The target, a MerR-family transcriptional regulator from Actinomycetes (possibly one domain of it): MTEGDPLTPIRTVSEHFAVPISTLHYWERRGLISPRRQAGQRFYDADQLYRVALIKMWRTTGRIGIPEIARMLGAPGWQDTIAEQLSQLEEQLAALTAAHSYLTRLSNCRQSTPERCPEFRASVDLG

The starting design, a 92-residue minibinder: NELDSVEPDEKYIFEDAIKFYRRQKLKGKGFDYNLDSEKEAADFLREFLRNQFKEFGIPESDVEEEFKKRFPSFKIRYKAFKAAGGSPDDDQ

Co-folded model of the target and the binder:
Amino acid sequence: MTEGDPLTPIRTVSEHFAVPISTLHYWERRGLISPRRQAGQRFYDADQLYRVALIKMWRTTGRIGIPEIARMLGAPGWQDTIAEQLSQLEEQLAALTAAHSYLTRLSNCRQSTPERCPEFRASVDLG
Amino acid sequence: NELDSVEPDEKYIFEDAIKFYRRQKLKGKGFDYNLDSEKEAADFLREFLRNQFKEFGIPESDVEEEFKKRFPSFKIRYKAFKAAGGSPDDDQ
Repeated sequence: MTEGDPLTPIRTVSEHFAVPISTLHYWERRGLISPRRQAGQRFYDADQLYRVALIKMWRTTGRIGIPEIARMLGAPGWQDTIAEQLSQLEEQLAALTAAHSYLTRLSNCRQSTPERCPEFRASVDLG
Repeated sequence: NELDSVEPDEKYIFEDAIKFYRRQKLKGKGFDYNLDSEKEAADFLREFLRNQFKEFGIPESDVEEEFKKRFPSFKIRYKAFKAAGGSPDDDQ
């Protein structure tokens, strides 16, 4: 390979994407990325840099697990994995929204104990 | 220098774990690890790897296998660091 192919050393990759080097090694062992080795050091070409960016975004923003990401990279039908994650996020969002609303109502109560709050008593089904 | 002759993976796992330790100490998280003992160094590395699970998706089921692969070199590098007068509490 002649000079002219841009290669990025692993420390620069780690600093740019804010992904610890130990995590990049884990992703490599799981087959998610395949950096080139030169003189015992790892280097990333443009395709591998793009892969690091995708994996990070799917993990940290999309909250998709590494086994699911590995399947997305290796097989058709990746859209089903995204749809499943969306369904789970929608359930969590609904639960968090309900919790936020419930605690907001309770926080407006001026009673000395929460058991005396009319809003809380009205919100339970005892029967 | 001598540490540059060690395999890059072994070098970076130690650096990553020390950065994690310093961040936890700056947050006042009562880290009670005596990093002079092998057991406490092992417990610390496991905690670091579990933290990676929370952020970057290393499954909890993989933590012990990752620990087994990394601890021998982590231990060697930590001992060399201490022998050179280093402390995880230093800025270096």

The target site offered packing surface around P20, I21, T23 and Y26, flanked by the positively charged R11, R29, R30 and R42. The binder met it with three helices and the loop following helix 2. All structures and binding outcomes here came from computation, not from experiment. Each candidate was made by substituting binder residues in the reference, the best design up to that point.

## Candidate 1: D9→P + E15→Q

In helix 1, D9 and E15 formed salt bridges with target R42 and R11, respectively. Carrying D9→P + E15→Q, the binder was impaired in predicted binding relative to the start, which remained the reference. No reliable pose emerged, plausibly because both charges were lost and proline can distort a helix.

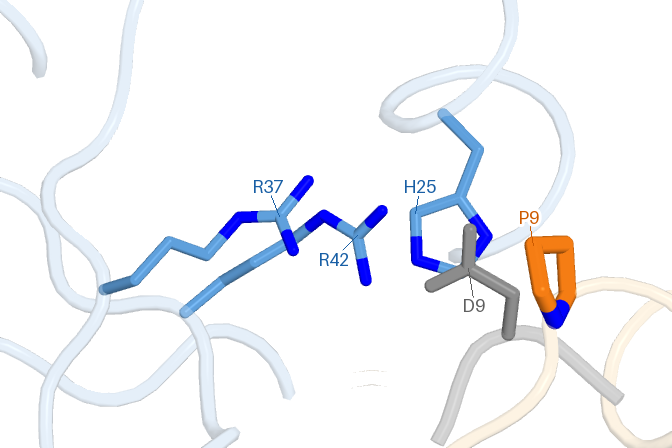
D9→P near target H25, R37 and R42, with the old side chain gray, the new one orange and target residues blue. Throughout, dashed lines are the polar contacts of just the one model drawn; the discussion ignores those that don't recur across predictions.

## Candidate 2: D9→F + I13→R + E15→D

The same two acids were replaced along with I13, which rested against target S22. The computed outcome was negative for binding. The binder's placement was uncertain, but removing an acid and adding arginine probably suited this basic site poorly.

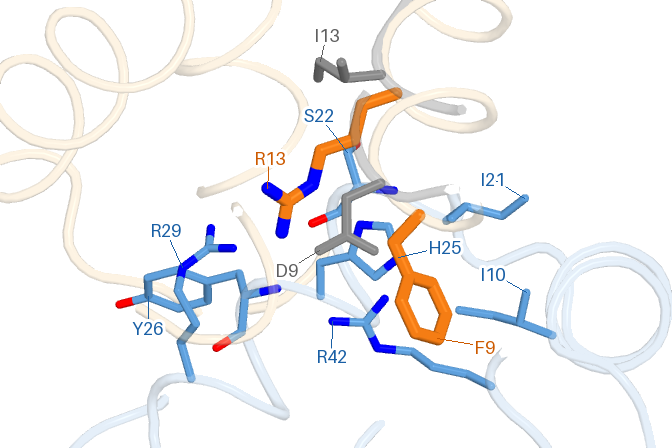
D9→F + I13→R laid onto the reference pose, near target I21, S22, H25 and R42.

## Candidate 3: L49→R + R70→N

L49 in helix 2 had no consistent target contact. R70 in helix 3 hydrogen-bonded to the backbone of target S22 but lay near target R29. Per the model, binding moved upward, and this became the reference.

N70 made no lasting contact, while binder Q52 gained a hydrogen bond to target S22. Relief of repulsion at position 70 may have helped, although the new R49 also approached target R29 and neither substitution was tested alone.

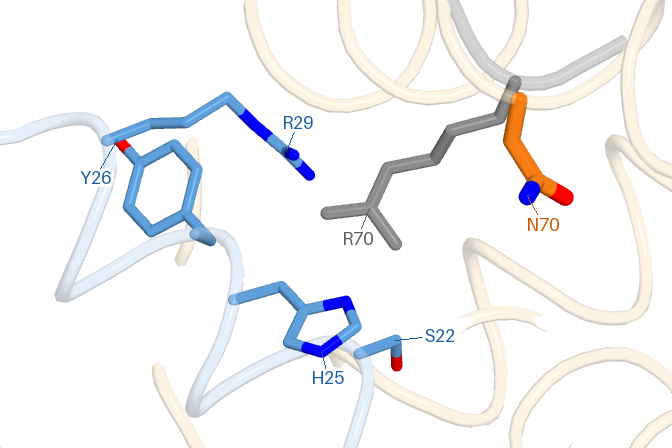
R70→N beside target S22, H25, Y26 and R29.

## Candidate 4: D62→F + E66→I + K69→W

In helix 3, D62 and E66 lay against target Y26 and paired with target R30 and R29, respectively; K69 also touched that R29. One would expect this variant to bind far more weakly than the reference. It had no dependable pose, perhaps because hydrophobic groups could not replace the salt bridges.

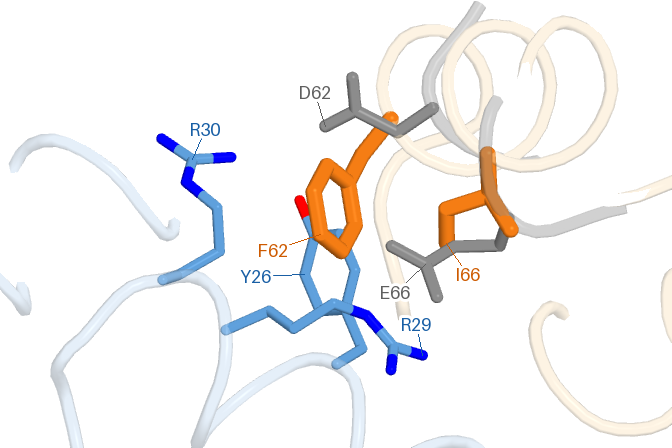
D62→F + E66→I laid onto the reference pose, near target Y26, R29 and R30.

## Candidate 5: Y12→Q + F53→Y + F56→M

Y12 covered target I10, R11 and I21, F53 met target S22, T23 and Y26, and loop residue F56 nestled among target V19, P20, W27 and their neighbors. With these substitutions, predicted binding was greatly impaired. The complex was poorly defined, suggesting that at least part of this aromatic packing was needed.

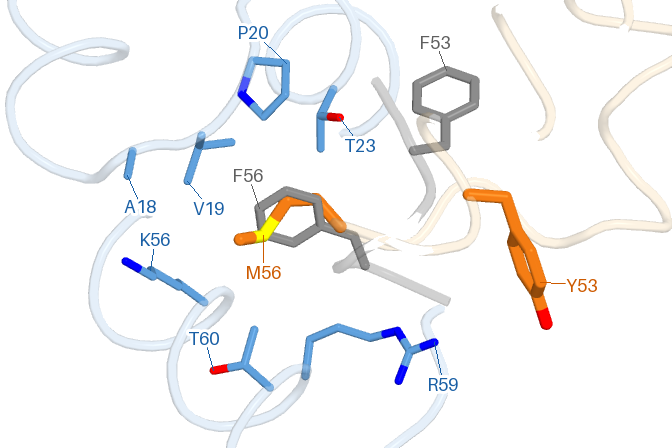
F56→M + F53→Y with target V19, P20, T23, R59 and T60.

## Candidate 6: E7→Q + D9→E

E7 and D9 both formed salt bridges with target R42. Against the reference, the computed result was negative. E9 kept its bridge and added packing, but Q7 only grazed target R42, and binder Y12 and F53 lost contacts. Those losses may have outweighed the gain.

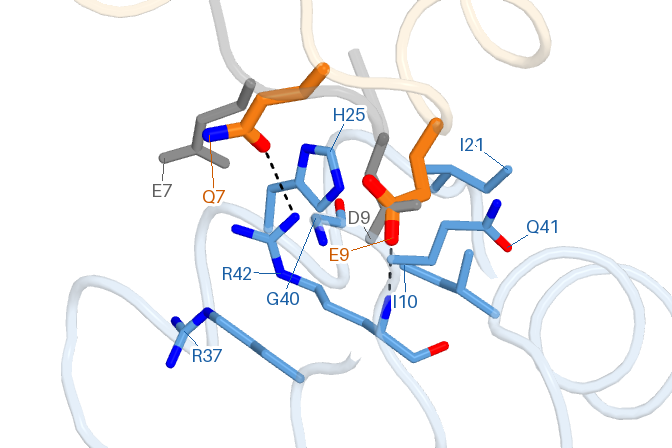
D9→E + E7→Q near target I10, R37, Q41 and R42.

## Candidate 7: K11→T + I13→W

K11 had no regular target partner, whereas I13 fitted against target I21, S22 and H25. Modelled binding moved sharply downward. No trustworthy pose was found; tryptophan may have been too large for the space.

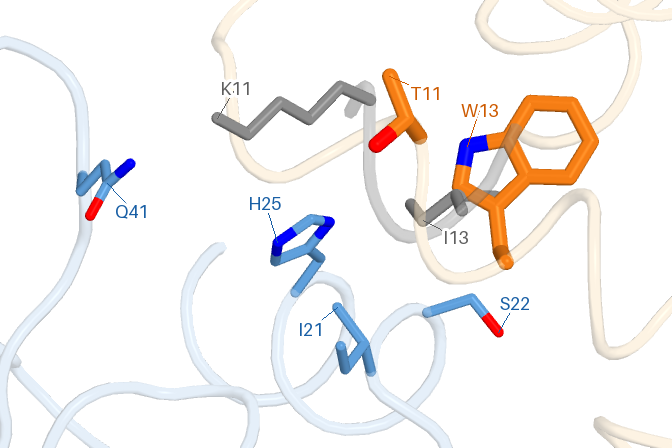
I13→W + K11→T with target I21, S22, H25 and Q41.

## Candidate 8: D9→N + E66→D

D9 held both the side chain and backbone of target R42, and E66 paired with target R29. The variant would be expected to bind much more weakly than the reference. Its pose was uncertain. Though conservative, the substitutions removed one charge and shortened the reach of another, possibly disrupting both bridges.

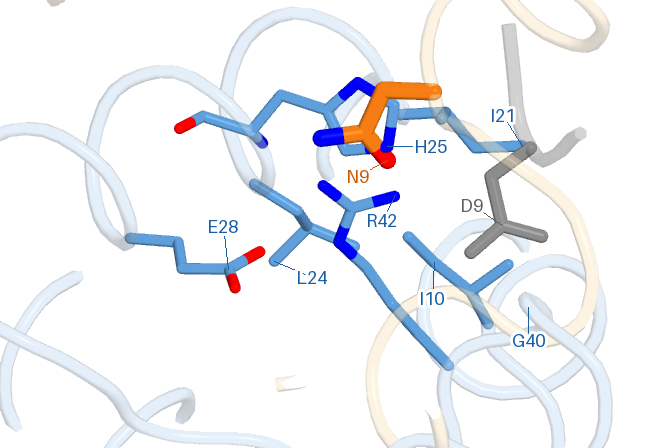
D9→N laid onto the reference pose, near target I10, H25, G40 and R42.

## Candidate 9: E10→A + I13→S

E10 only brushed target H25, while I13 sat against target I21, S22 and H25. Carrying the smaller residues, the binder was impaired in predicted binding. It could not be placed reliably, perhaps because serine left the isoleucine's space unfilled.

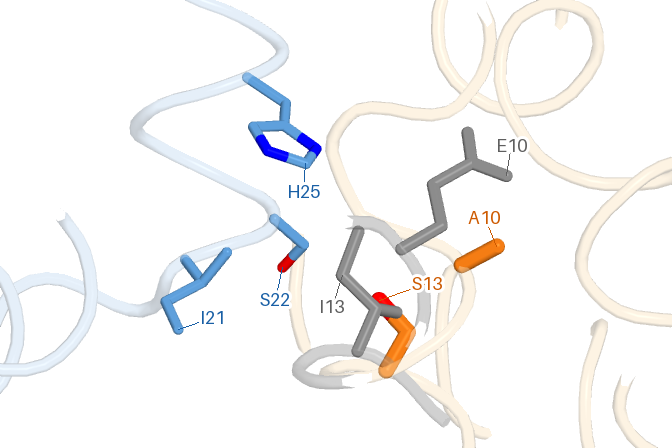
I13→S + E10→A laid onto the reference pose, near target I21, S22 and H25.

## Candidate 10: P8→K + D62→S + E66→P

P8 touched target G40, and D62 and E66 engaged target Y26 and the nearby arginines. The computed outcome was strongly negative. No clear pose resulted, with the lost acids and a proline inside helix 3 both plausible causes.

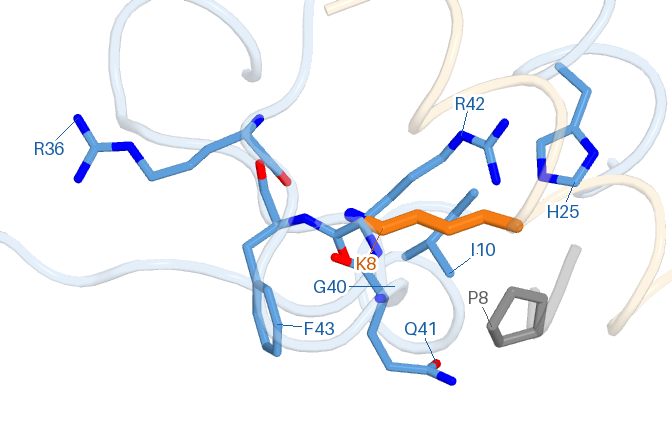
P8→K laid onto the reference pose, near target G40, Q41 and R42.

## Candidate 11: I13→L + K69→R

I13 contacted target I21, S22 and H25, and K69 leaned on target R29. Per the model, binding moved far below the reference, with no settled pose. Leucine's different branching may have fitted poorly, while arginine retained a positive charge beside target R29.

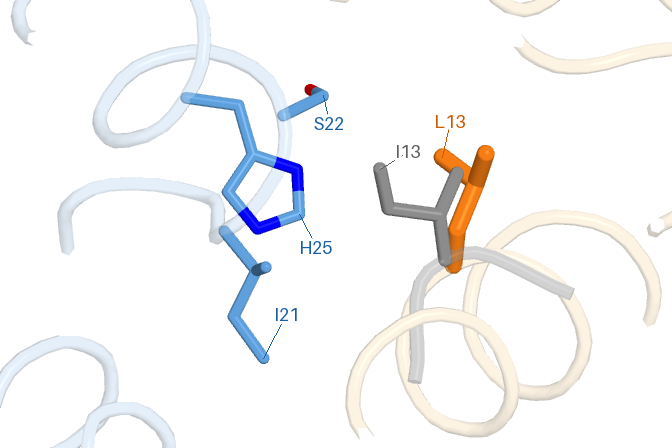
I13→L beside target I21, S22 and H25.

## Candidate 12: E7→N + F53→L

E7 paired with target R42, and F53 in helix 2 lay against target S22, T23 and Y26. One would expect this variant to bind far less tightly. Its placement was unreliable, possibly reflecting the lost charge, the lost ring or both.

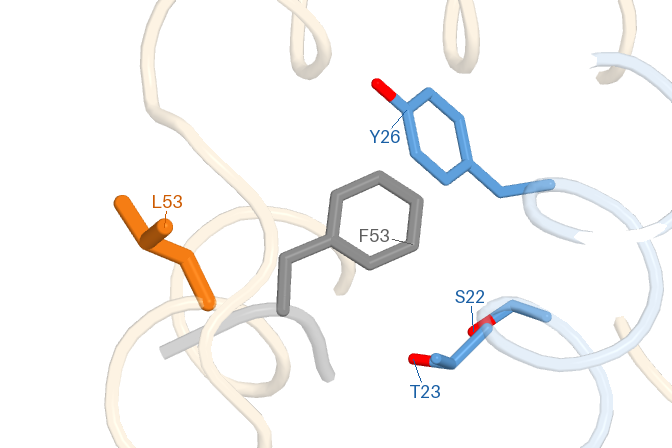
F53→L laid onto the reference pose, near target S22, T23 and Y26.

## Candidate 13: P8→K + R49→L

P8 rested on target G40, and R49 sat near the like-charged target R29. With both replaced, predicted binding was greatly improved, making this the reference.

K8 met target Q41, the restored L49 skimmed target S22, and binder E66 gained packing against target R29. Removing repulsion at position 49 was a plausible reason, though K8 could also have contributed.

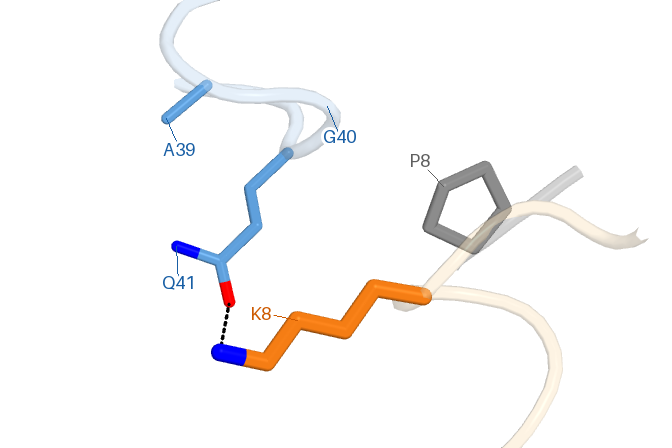
P8→K beside target A39, G40 and Q41.

## Candidate 14: K8→L + I58→W

K8 touched target Q41, and loop residue I58 touched target Y26. The computed result was strongly negative against the new reference. L8 added a backbone hydrogen bond with target G40 and W58 reached target T23 as well as Y26, while binder E66 lost its packing against target R29. These contacts did not explain so large a drop.

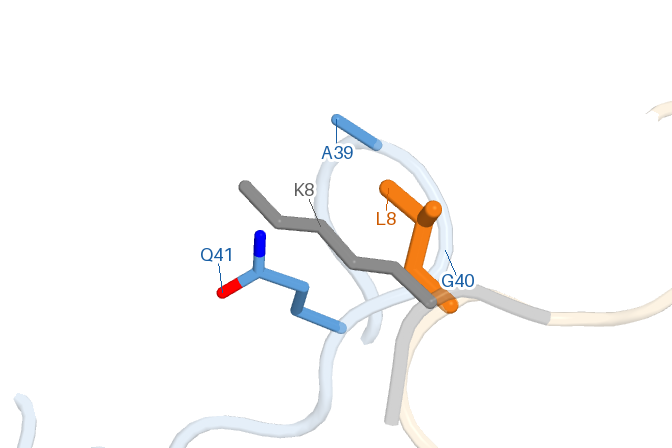
K8→L beside target A39, G40 and Q41.

## Candidate 15: K8→S + E10→H + D62→L

K8 met target Q41, E10 grazed target H25, and D62 hydrogen-bonded to target Y26 and paired with target R30. Modelled binding moved steeply downward. The pose shifted, the new residues made little or no contact, and binder D9 lost its hold on target R42. Losing the D62 anchor may have contributed to the shift.

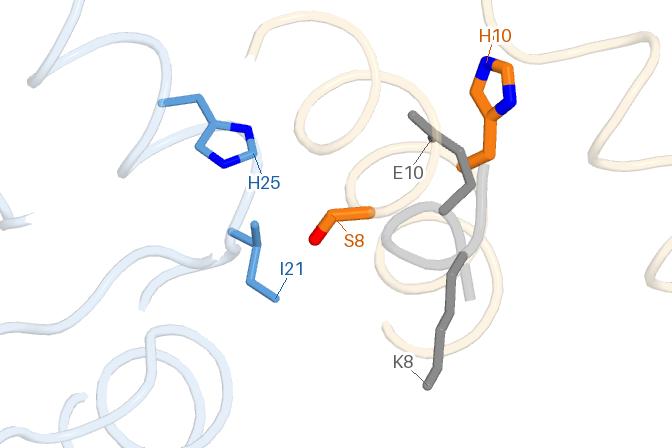
K8→S + E10→H near target I21 and H25, with the old binder laid onto the new pose.

## Candidate 16: K8→P + A42→K + K69→I

K8 contacted target Q41, binder A42 had no stable target contact, and K69 pressed against target R29. One would expect this variant to bind more tightly, and it became the reference.

P8 returned to target G40, binder K42 remained uninvolved, and I69 kept the packing against target R29. Contact without charge repulsion may explain the gain, although the substitutions were not separated.

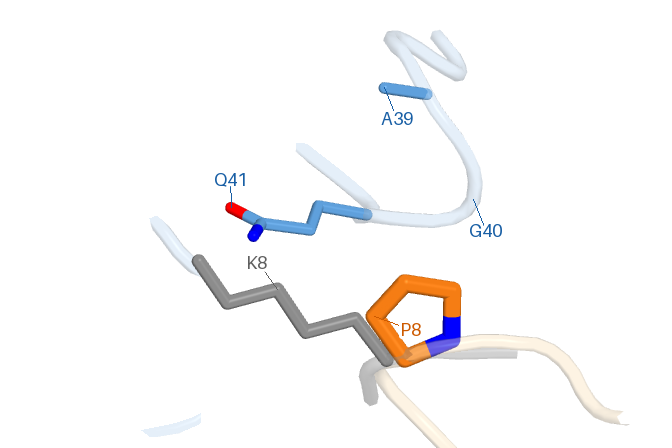
K8→P beside target A39, G40 and Q41.

## Candidate 17: E7→W + F56→Q

E7 now paired with target R37, while F56 contacted target V19, P20, T23, W27, R59 and T60. Carrying these substitutions, the binder was greatly impaired in predicted binding. W7 found no steady partner, and Q56 retained packing only against target P20 and T23, plus the backbone hydrogen bond to target R59. The missing bridge and reduced hydrophobic cover were both likely costs.

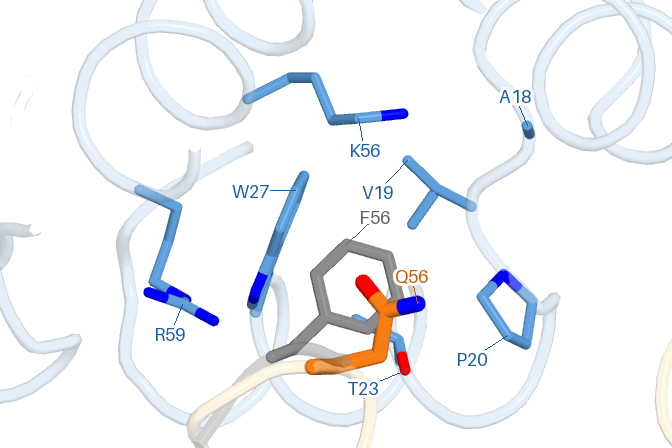
F56→Q with target V19, P20, T23, W27 and R59.

## What the predictions favored

Candidate 16 was the best overall, with predicted binding far better than the start and net substitutions A42→K + K69→I + R70→N. Its sequence: NELDSVEPDEKYIFEDAIKFYRRQKLKGKGFDYNLDSEKEAKDFLREFLRNQFKEFGIPESDVEEEFKINFPSFKIRYKAFKAAGGSPDDDQ

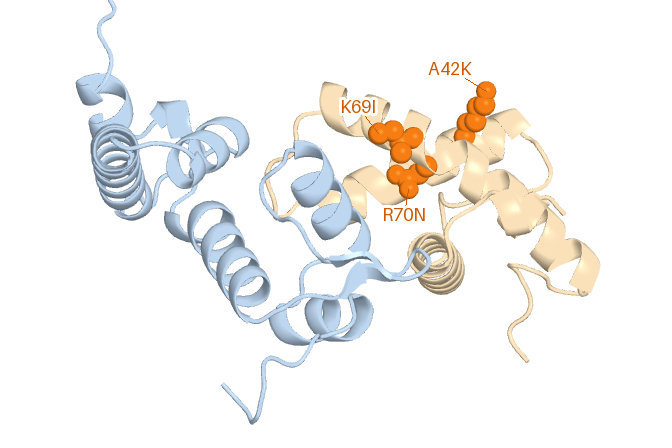
The final complex, with the target pale blue, the binder pale orange and side chains differing from the start as orange spheres.

The predictions favored binder acids facing the target's arginines: E7 with R37, D9 with R42, E15 and D16 with R11, D62 with R30, and E66 with R29. Among these polar contacts, they favored aromatic packing from binder Y12, F53 and F56, and isoleucine at position 13. Near target R29, the best design had uncharged residues at binder positions 49, 69 and 70.

Because substitutions always came in groups, these preferences remained inferences. Together they argued against removing or resizing the paired acids, replacing the aromatic residues, changing the shape of position 13, or crowding positive charge around target R29.